A nanobody against a Legionella geestiana nuclease

A tryptophan on a strand of the target, the nuclease from Legionella geestiana, marks the site examined here. With a nearby tyrosine and a second tryptophan it forms an aromatic patch, bordered by acidic residues and the chain's N-terminus. The binder is a 121-residue nanobody (VHH). All structures and changes in binding come from computation on predicted interfaces, and none is measured.

Target sequence: MTAPVYWVYILECENDSLYTGYTTNLLRRFEEHKRGIRCRYTRSFKPRAIAGAWYTEDRGQALSMERFLKSLGKAQKLAFITAPERLVEHFAHRGPVLIWEERDRQEVENGTQGMAGE

Starting nanobody: EVQLVESGGGLVQAGGFLRLSCELRGSISSNSGSAWFRQAPGKEREFVAGMRRYTAYAEFVKGRFTISRDNAKSTVYLQMSSLKPEDTAIYFCARWTLRRVGDNFTLTKYWGRGTQVTVSS

This is the structural model for those sequences.
């Protein structure tokens, strides 16, 4: 079965700050951040990378996670970036929360290899 | 076609042990995750344990259960110990993968049919 997902993410920005956001399309939103679209903060301090991301099928859970992460200082955010399973365990009682891994960027639809652009 | 087949459930006394198995029949992306969920009568399905790169456990597990896998047998296990009557439920194996569709991602999930665990006091 296939379902949409909701993302909560932390960006590492050029000024070494950490930015927390929520989206329904992680890669498109990251490209928007890189171009300074719809976020004043990352217009001023461009992102270098997605430092961590989590996803869930439960929109309310994702919004709760975003609020939680936004309430944290840099050191606390770095702790979750280093041990992302701890955020999963913090919210797991409300349903499955999954961790983005960089190799997920390269996944393609079943039956399609994504050969374009190679 | 992906098929998940659970086994190892049954009736056990409180304080006892069970080992649940979940065999994958078919092929799935190498980046897929594995998990166990449970559902007691009248309750919603709840997360028990999961693994992909790391392991994570629900708080109620409190060190009593261990998720593991044997890649050669395409099988994921849930070793349960110190079982309590409140652990009585149908236990479901799940696999899922994050798939790129166009410029976005969707979550594809596969579920087993479940195996009954009953813990008597």

Numbering is sequential along each chain and follows no antibody scheme. Each candidate is made from, and compared with, the incumbent, the best design so far. Changes are always in the binder.

Candidate 1. Leu98Gln replaces a CDR3 leucine that rests against the target's Trp7, Tyr55 and Trp100. It would seem that the change leaves predicted affinity far lower. No reliable pose emerges, plausibly because a polar amide is a poor substitute for leucine among aromatic rings.

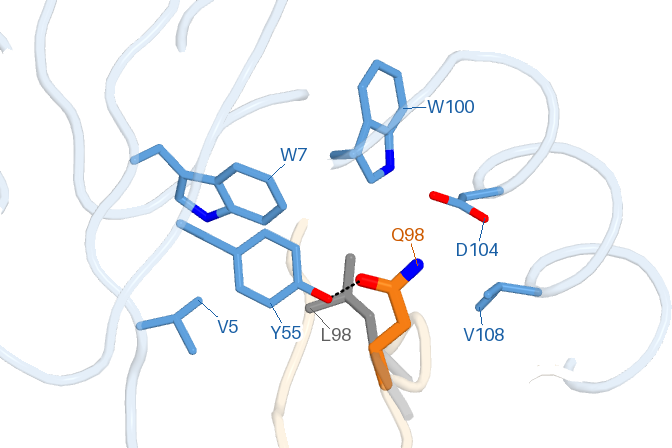
Leu98Gln near the target's Trp7, Tyr55 and Trp100, with the old side chain gray, the new one orange and target residues blue. Each close-up shows one of several predicted models, with close polar atoms joined by dashes; some don't hold up in repeat predictions, and the text doesn't count them.

Candidate 2. Tyr54Pro, Arg100Asp and Leu107Thr come together. In CDR2, Tyr54 lies on the target's Glu85 and Ile99. In CDR3, Arg100 grazes the target's Leu27, Val108 and Glu109, while Leu107 pairs backbones with its Ala3 and touches its Val5, Glu57 and Leu98. Carrying these changes, the binder is predicted to bind far worse than the incumbent. The complex cannot be modelled with confidence; lost nonpolar packing may contribute, but no change is isolated.

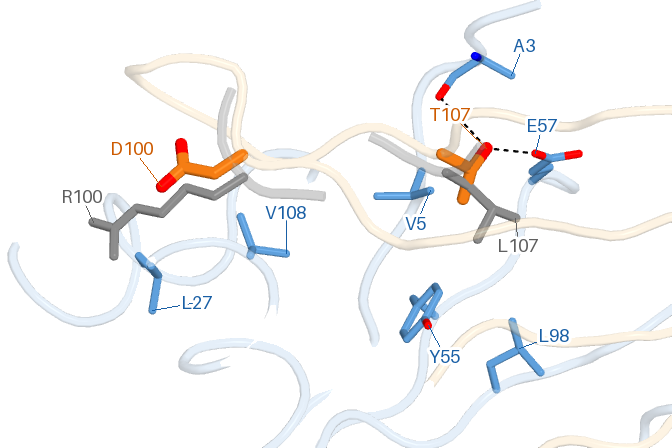
Leu107Thr and Arg100Asp with the target's Ala3, Val5, Leu27, Glu57 and Val108.

Candidate 3. Arg53Val removes a CDR2 arginine lying against the target's Glu101, while Arg100Gln and Leu107Phe revisit the same CDR3 positions. After these changes, the modelled binder likely binds far more loosely. Its placement is too uncertain for contacts to explain why.

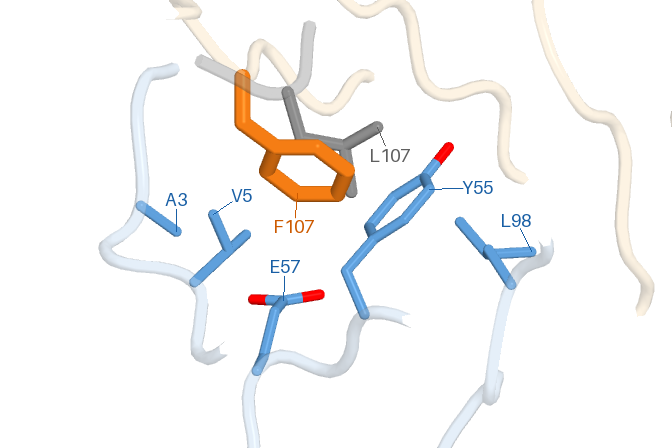
Leu107Phe with the target's Ala3, Val5, Tyr55, Glu57 and Leu98.

Candidate 4. Trp96Asp, Arg99Tyr and Thr106Ile alter CDR3 residues that respectively touch the target's Leu98, skim its Val108 and lie on its Thr2. Should they be adopted, the target is expected to be held far more weakly. No dependable pose results, and the three effects cannot be separated.

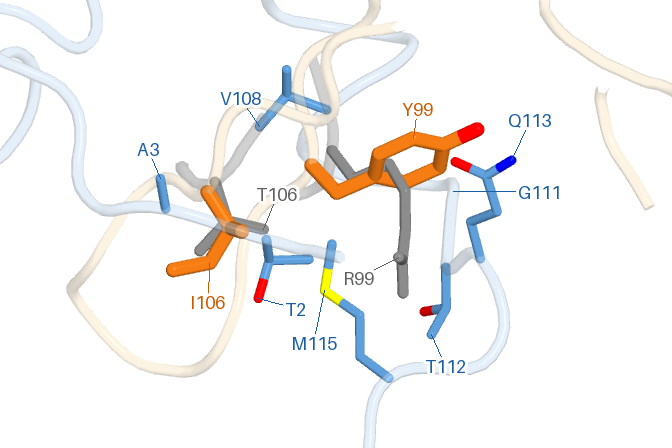
Arg99Tyr and Thr106Ile near the target's Thr2, Ala3, Val108 and Thr112.

Candidate 5. Leu98Asp puts a charge where leucine meets the target's Trp7, Tyr55 and Trp100. What it produces is weaker predicted binding. Aspartate touches and hydrogen-bonds to Tyr55 but loses both tryptophans, and binder Phe105 leaves the target's Leu27. The hydrogen bond apparently cannot repay the lost packing.

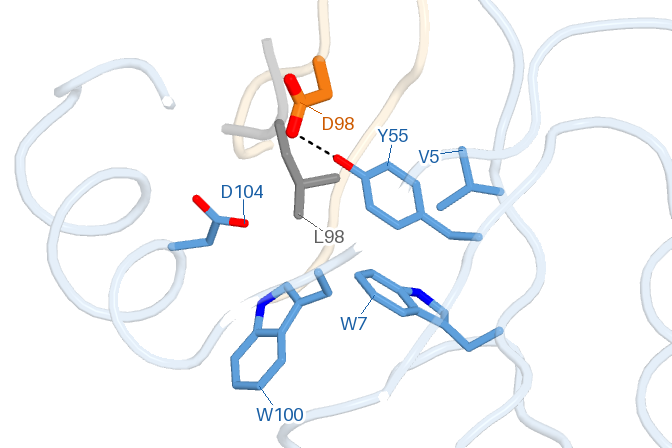
Leu98Asp beside the target's Trp7, Tyr55 and Trp100.

Candidate 6. Arg53Ser, Ala56Gln and Lys109Thr are combined. Arg53 touches the target's Glu101, and Ala56, also in CDR2, its Val88 and Glu89. CDR3 Lys109 pairs backbones with the target's Met1 and forms a salt bridge to its Glu57. Provided all three changes are present, the binder's hold is predicted to tighten, and this becomes the incumbent. Ser53 hydrogen-bonds to the target's Glu101 and Arg103, and Gln56 stays on Val88. Thr109 keeps the backbone pairing and hydrogen-bonds to Glu57. Binder Asn31 also engages Arg103, which may be easier to approach without a second arginine nearby, though credit belongs to the set.

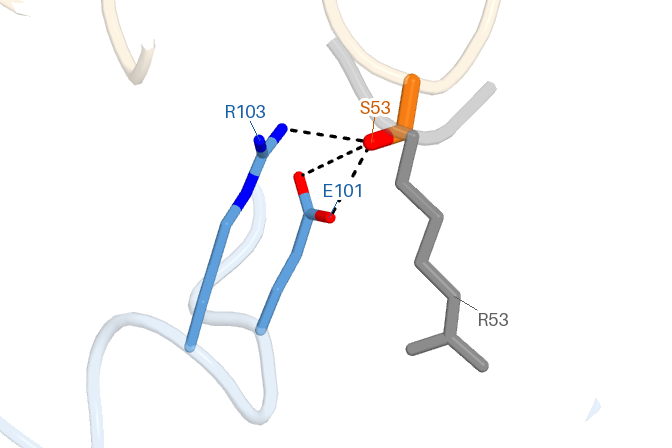
Arg53Ser with the target's Glu101 and Arg103.

Candidate 7. Asp103Asn neutralizes a CDR3 residue that only brushes the target's Asn25, Leu27 and Arg28. It would seem that this leaves predicted affinity about where it was, and the incumbent stays. Asparagine is similarly peripheral, suggesting that the charge matters little here.

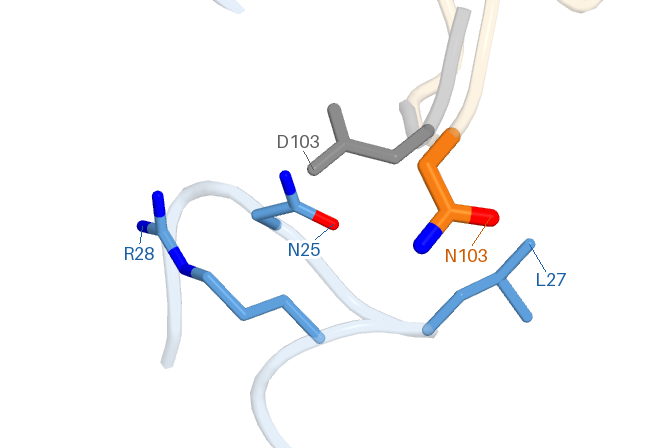
Asp103Asn near the target's Asn25, Leu27 and Arg28.

Candidate 8. Asn31Ile replaces the CDR1 residue that touches and hydrogen-bonds to the target's Arg103. Carrying it, the binder is computed to bind worse than the incumbent. Isoleucine finds no lasting contact, probably because it offers the arginine no hydrogen-bond acceptor; new bonds elsewhere do not compensate.

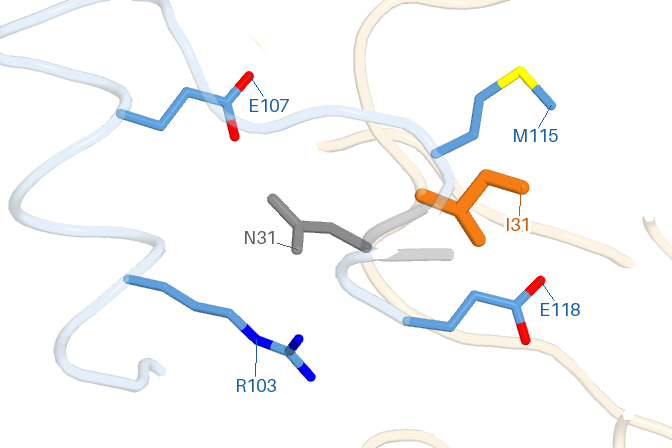
Asn31Ile near the target's Arg103 and Glu107.

Candidate 9. Leu107Phe, now alone, enlarges a residue paired with the target's Ala3 and nestled against its Tyr55, Glu57 and Leu98. After this change, the modelled binder likely binds more loosely. The ring keeps those contacts and adds the target's Val5. However, binder Asn31 loses its bond to Arg103, and framework Phe37 leaves the target's Gly95 and Pro96. The extra bulk may unseat other parts of the interface.

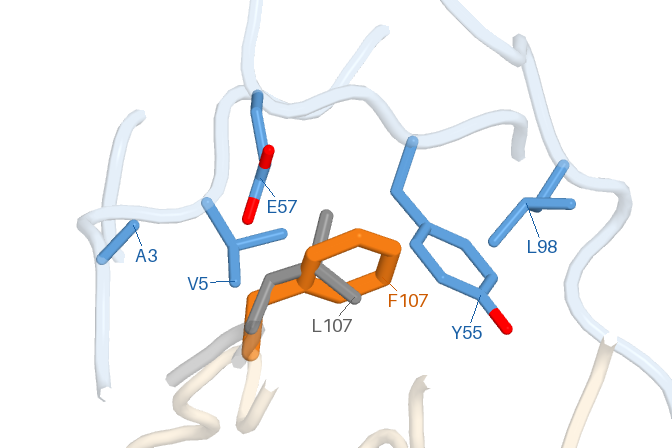
Leu107Phe among the target's Ala3, Val5, Tyr55, Glu57 and Leu98.

Candidate 10. Thr108Glu changes a CDR3 residue in faint contact with the target's Met1 and Thr2. Should it be adopted, the target is expected to be held more tightly, so it is carried forward. Glutamate settles against Thr2, and binder Tyr54 gains a hydrogen bond to the target's Ile99 backbone, although Thr109 loses its bond to Glu57. The longer side chain may cover the N-terminal strand better, but the contacts explain the gain only partly.

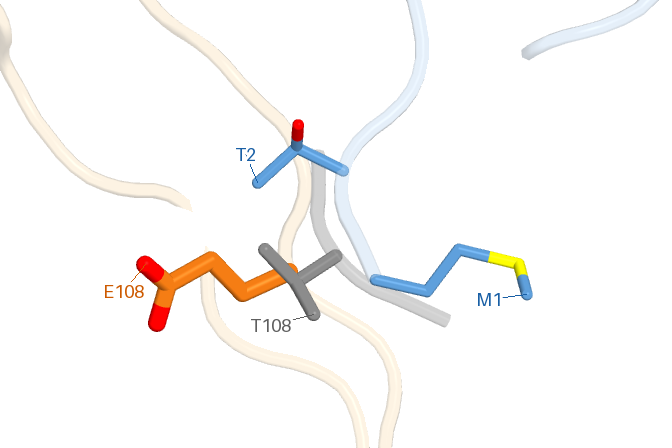
Thr108Glu beside the target's Met1 and Thr2.

Candidate 11. Asp103Val, Phe105Ser and Thr109Phe all fall in CDR3. Asp103 is peripheral, Phe105 lies against the target's Trp7, Leu27 and Trp100, and Thr109 pairs with its Met1. What the set produces is far weaker predicted binding. Val103 makes a backbone bond to the target's Asn25, and Phe109 reaches its Glu57 and Pro96 but loses the Met1 pairing. Ser105 scarcely meets Trp7. Uncovering the aromatic patch is a likely cost, though not an isolated one.

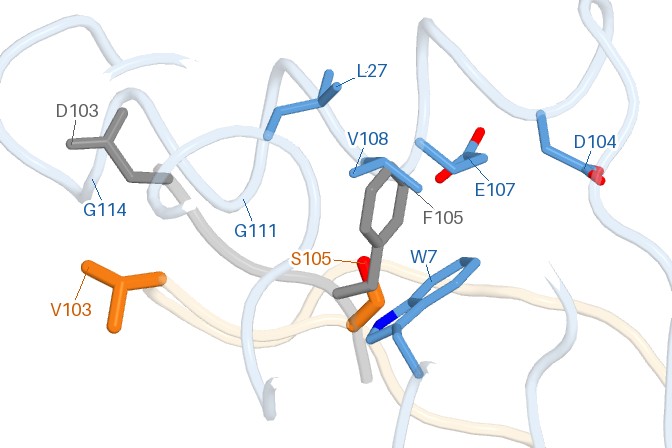
Phe105Ser and Asp103Val near the target's Trp7, Leu27 and Val108.

Candidate 12. Thr106Phe, Leu107His and Glu108Met rework a CDR3 stretch. Thr106 skims the target's Ala3, Leu107 pairs with that residue and touches the target's Val5, Glu57 and Leu98, and Glu108 rests on its Thr2. Provided these changes are present, the predicted hold loosens greatly. Phe106 reaches the target's Pro4, and Met108 its Met1 and Thr2. His107 keeps the pairing and bonds to Glu57 but leaves the target's Leu98. Histidine may suit this partly nonpolar spot poorly, but the contacts do not explain so large a loss.

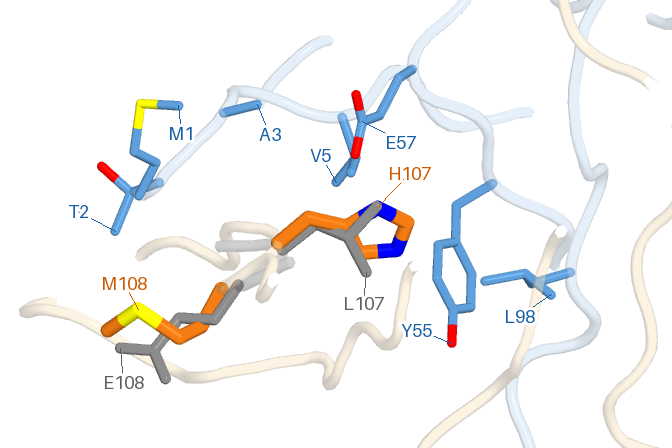
Leu107His and Glu108Met with the target's Met1, Thr2, Ala3, Glu57 and Leu98.

Candidate 13. Arg52His replaces a CDR2 arginine that forms salt bridges with the target's Glu101 and Asp104, despite lying against its like-charged Arg103. It would seem that the change leaves predicted affinity lower. Histidine makes only glancing contacts, presumably lacking the reach and charge to span both acids.

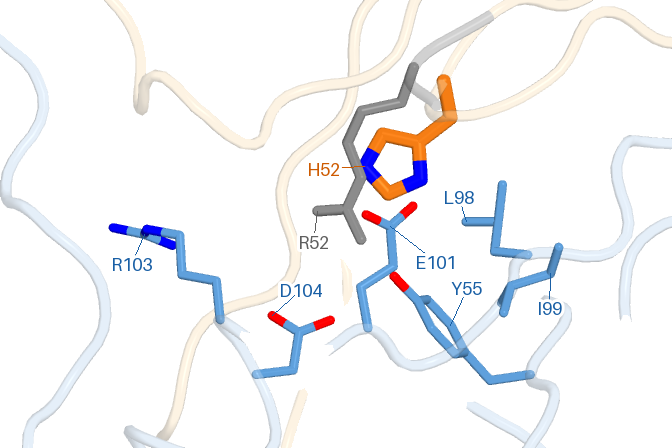
Arg52His near the target's Glu101, Arg103 and Asp104.

Candidate 14. Arg52Gly removes the same arginine, alongside Tyr54Asn and Gln56Ala. Tyr54 bonds to the backbone of the target's Val97 and Ile99; Gln56 also bonds to Val97 and touches its Val88 and Pro96. Carrying all three, the binder is predicted to bind worse than the incumbent. The pose shifts, with Asn54 on the target's Glu85 and Ala56 on its Val88 and Glu89. The salt bridges and those backbone bonds vanish, suggesting that shorter side chains anchor CDR2 less well.

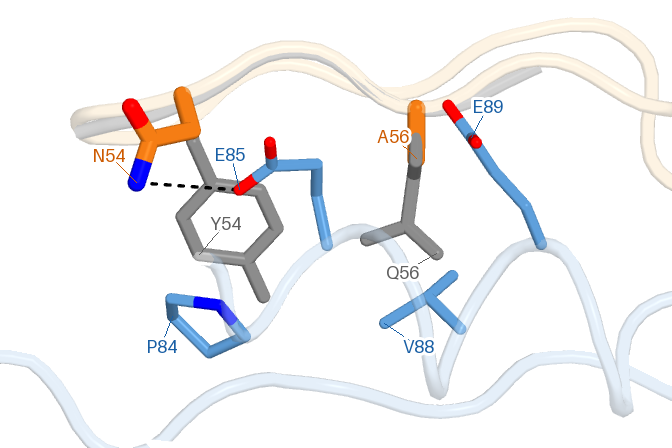
Gln56Ala and Tyr54Asn near the target's Glu85, Val88 and Glu89, with the old binder laid onto the new pose.

Candidate 15. Tyr57Ala, Ala58His and Glu59Gln alter the end of CDR2, where the only contact is Glu59 brushing the target's His93. After these changes, the modelled binder likely binds far more loosely. His58 bonds to the target's Glu101 in a displaced pose, while binder Ser53 and Tyr54 lose bonds to Glu101 and Ile99, respectively. The original residues may support the loop's shape.

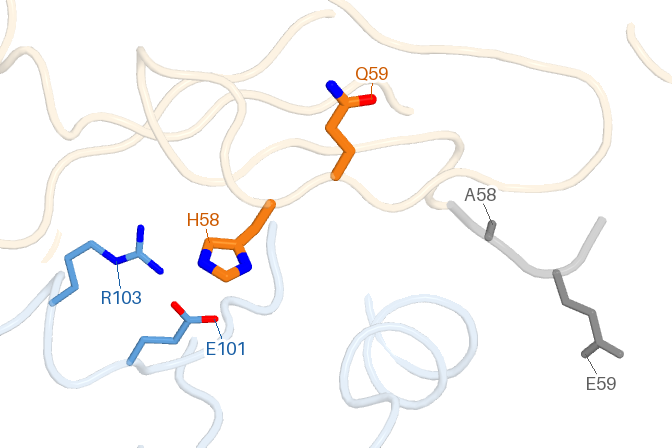
Ala58His and Glu59Gln with the target's Glu101 and Arg103, the old binder overlaid on the new pose.

Candidate 16. Trp96Lys replaces the CDR3 tryptophan resting on the target's Leu98. Should it be adopted, the target is expected to be held more tightly, and it enters the incumbent. Lysine touches the target's Pro96 and forms a salt bridge with its Glu57, probably helping by supplying the charge partner lost with Lys109. Binder Asn31 and Arg52 also gain bonds to the target's Asp104 and Ile99 backbone, respectively.

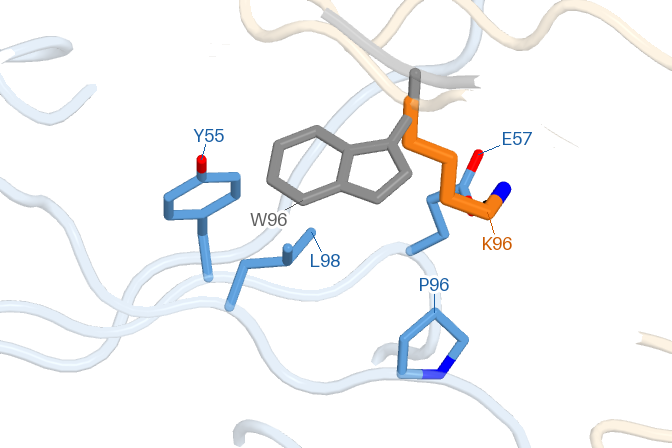
Trp96Lys among the target's Tyr55, Glu57, Pro96 and Leu98.

Candidate 17. Leu98Asn changes the leucine now lying against the target's Trp7, Tyr55 and Asp104. What it produces is far weaker predicted binding. Like aspartate, asparagine bonds to Tyr55 and loses Trp7. All three polar replacements fare poorly, pointing to a need for nonpolar packing, though the contacts do not explain why aspartate costs least.

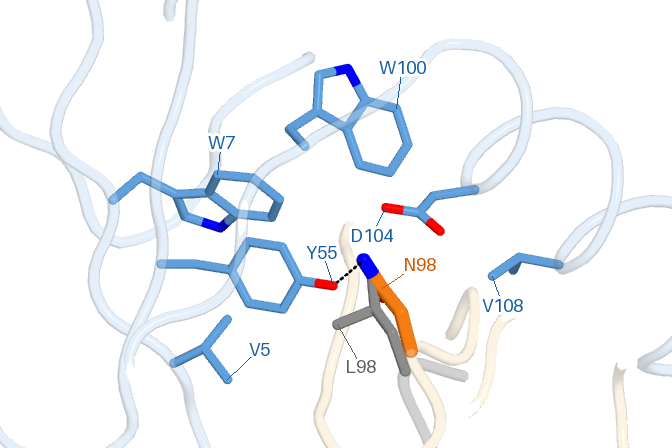
Leu98Asn beside the target's Trp7, Tyr55 and Asp104.

The best design is candidate 16, which carries Arg53Ser, Ala56Gln, Trp96Lys, Thr108Glu and Lys109Thr. It has a confidently modelled interface and is predicted to bind far better than the start.

Final nanobody: EVQLVESGGGLVQAGGFLRLSCELRGSISSNSGSAWFRQAPGKEREFVAGMRSYTQYAEFVKGRFTISRDNAKSTVYLQMSSLKPEDTAIYFCARKTLRRVGDNFTLETYWGRGTQVTVSS

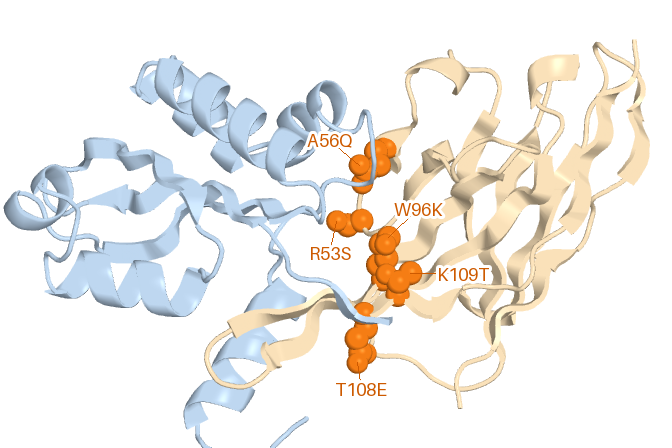
The final complex, with the target pale blue, the binder pale orange and side chains differing from the start as orange spheres.

The predictions favor nonpolar cover for the target's aromatic patch, supplied by binder Leu98 and probably Phe105. They favor long, positive side chains for its acids: Arg52 for Glu101 and Asp104, and Lys96 for Glu57. Binder Asn31 offers a polar partner to the target's Arg103 and Asp104. Along the target's N-terminus, the preferred binder pairs backbones through positions 107 and 109, with leucine at 107 and glutamate at 108. Binder Tyr54 and Gln56 combine packing with bonds to the target's Ile99 and Val97 backbone, although neither is tested alone.

The predictions disfavor polar residues at binder position 98, isoleucine at 31, phenylalanine at 107, shortening Arg52 and remodelling positions 57 to 59 together. In these models, a new hydrogen bond does not make up for lost cover on the aromatic patch.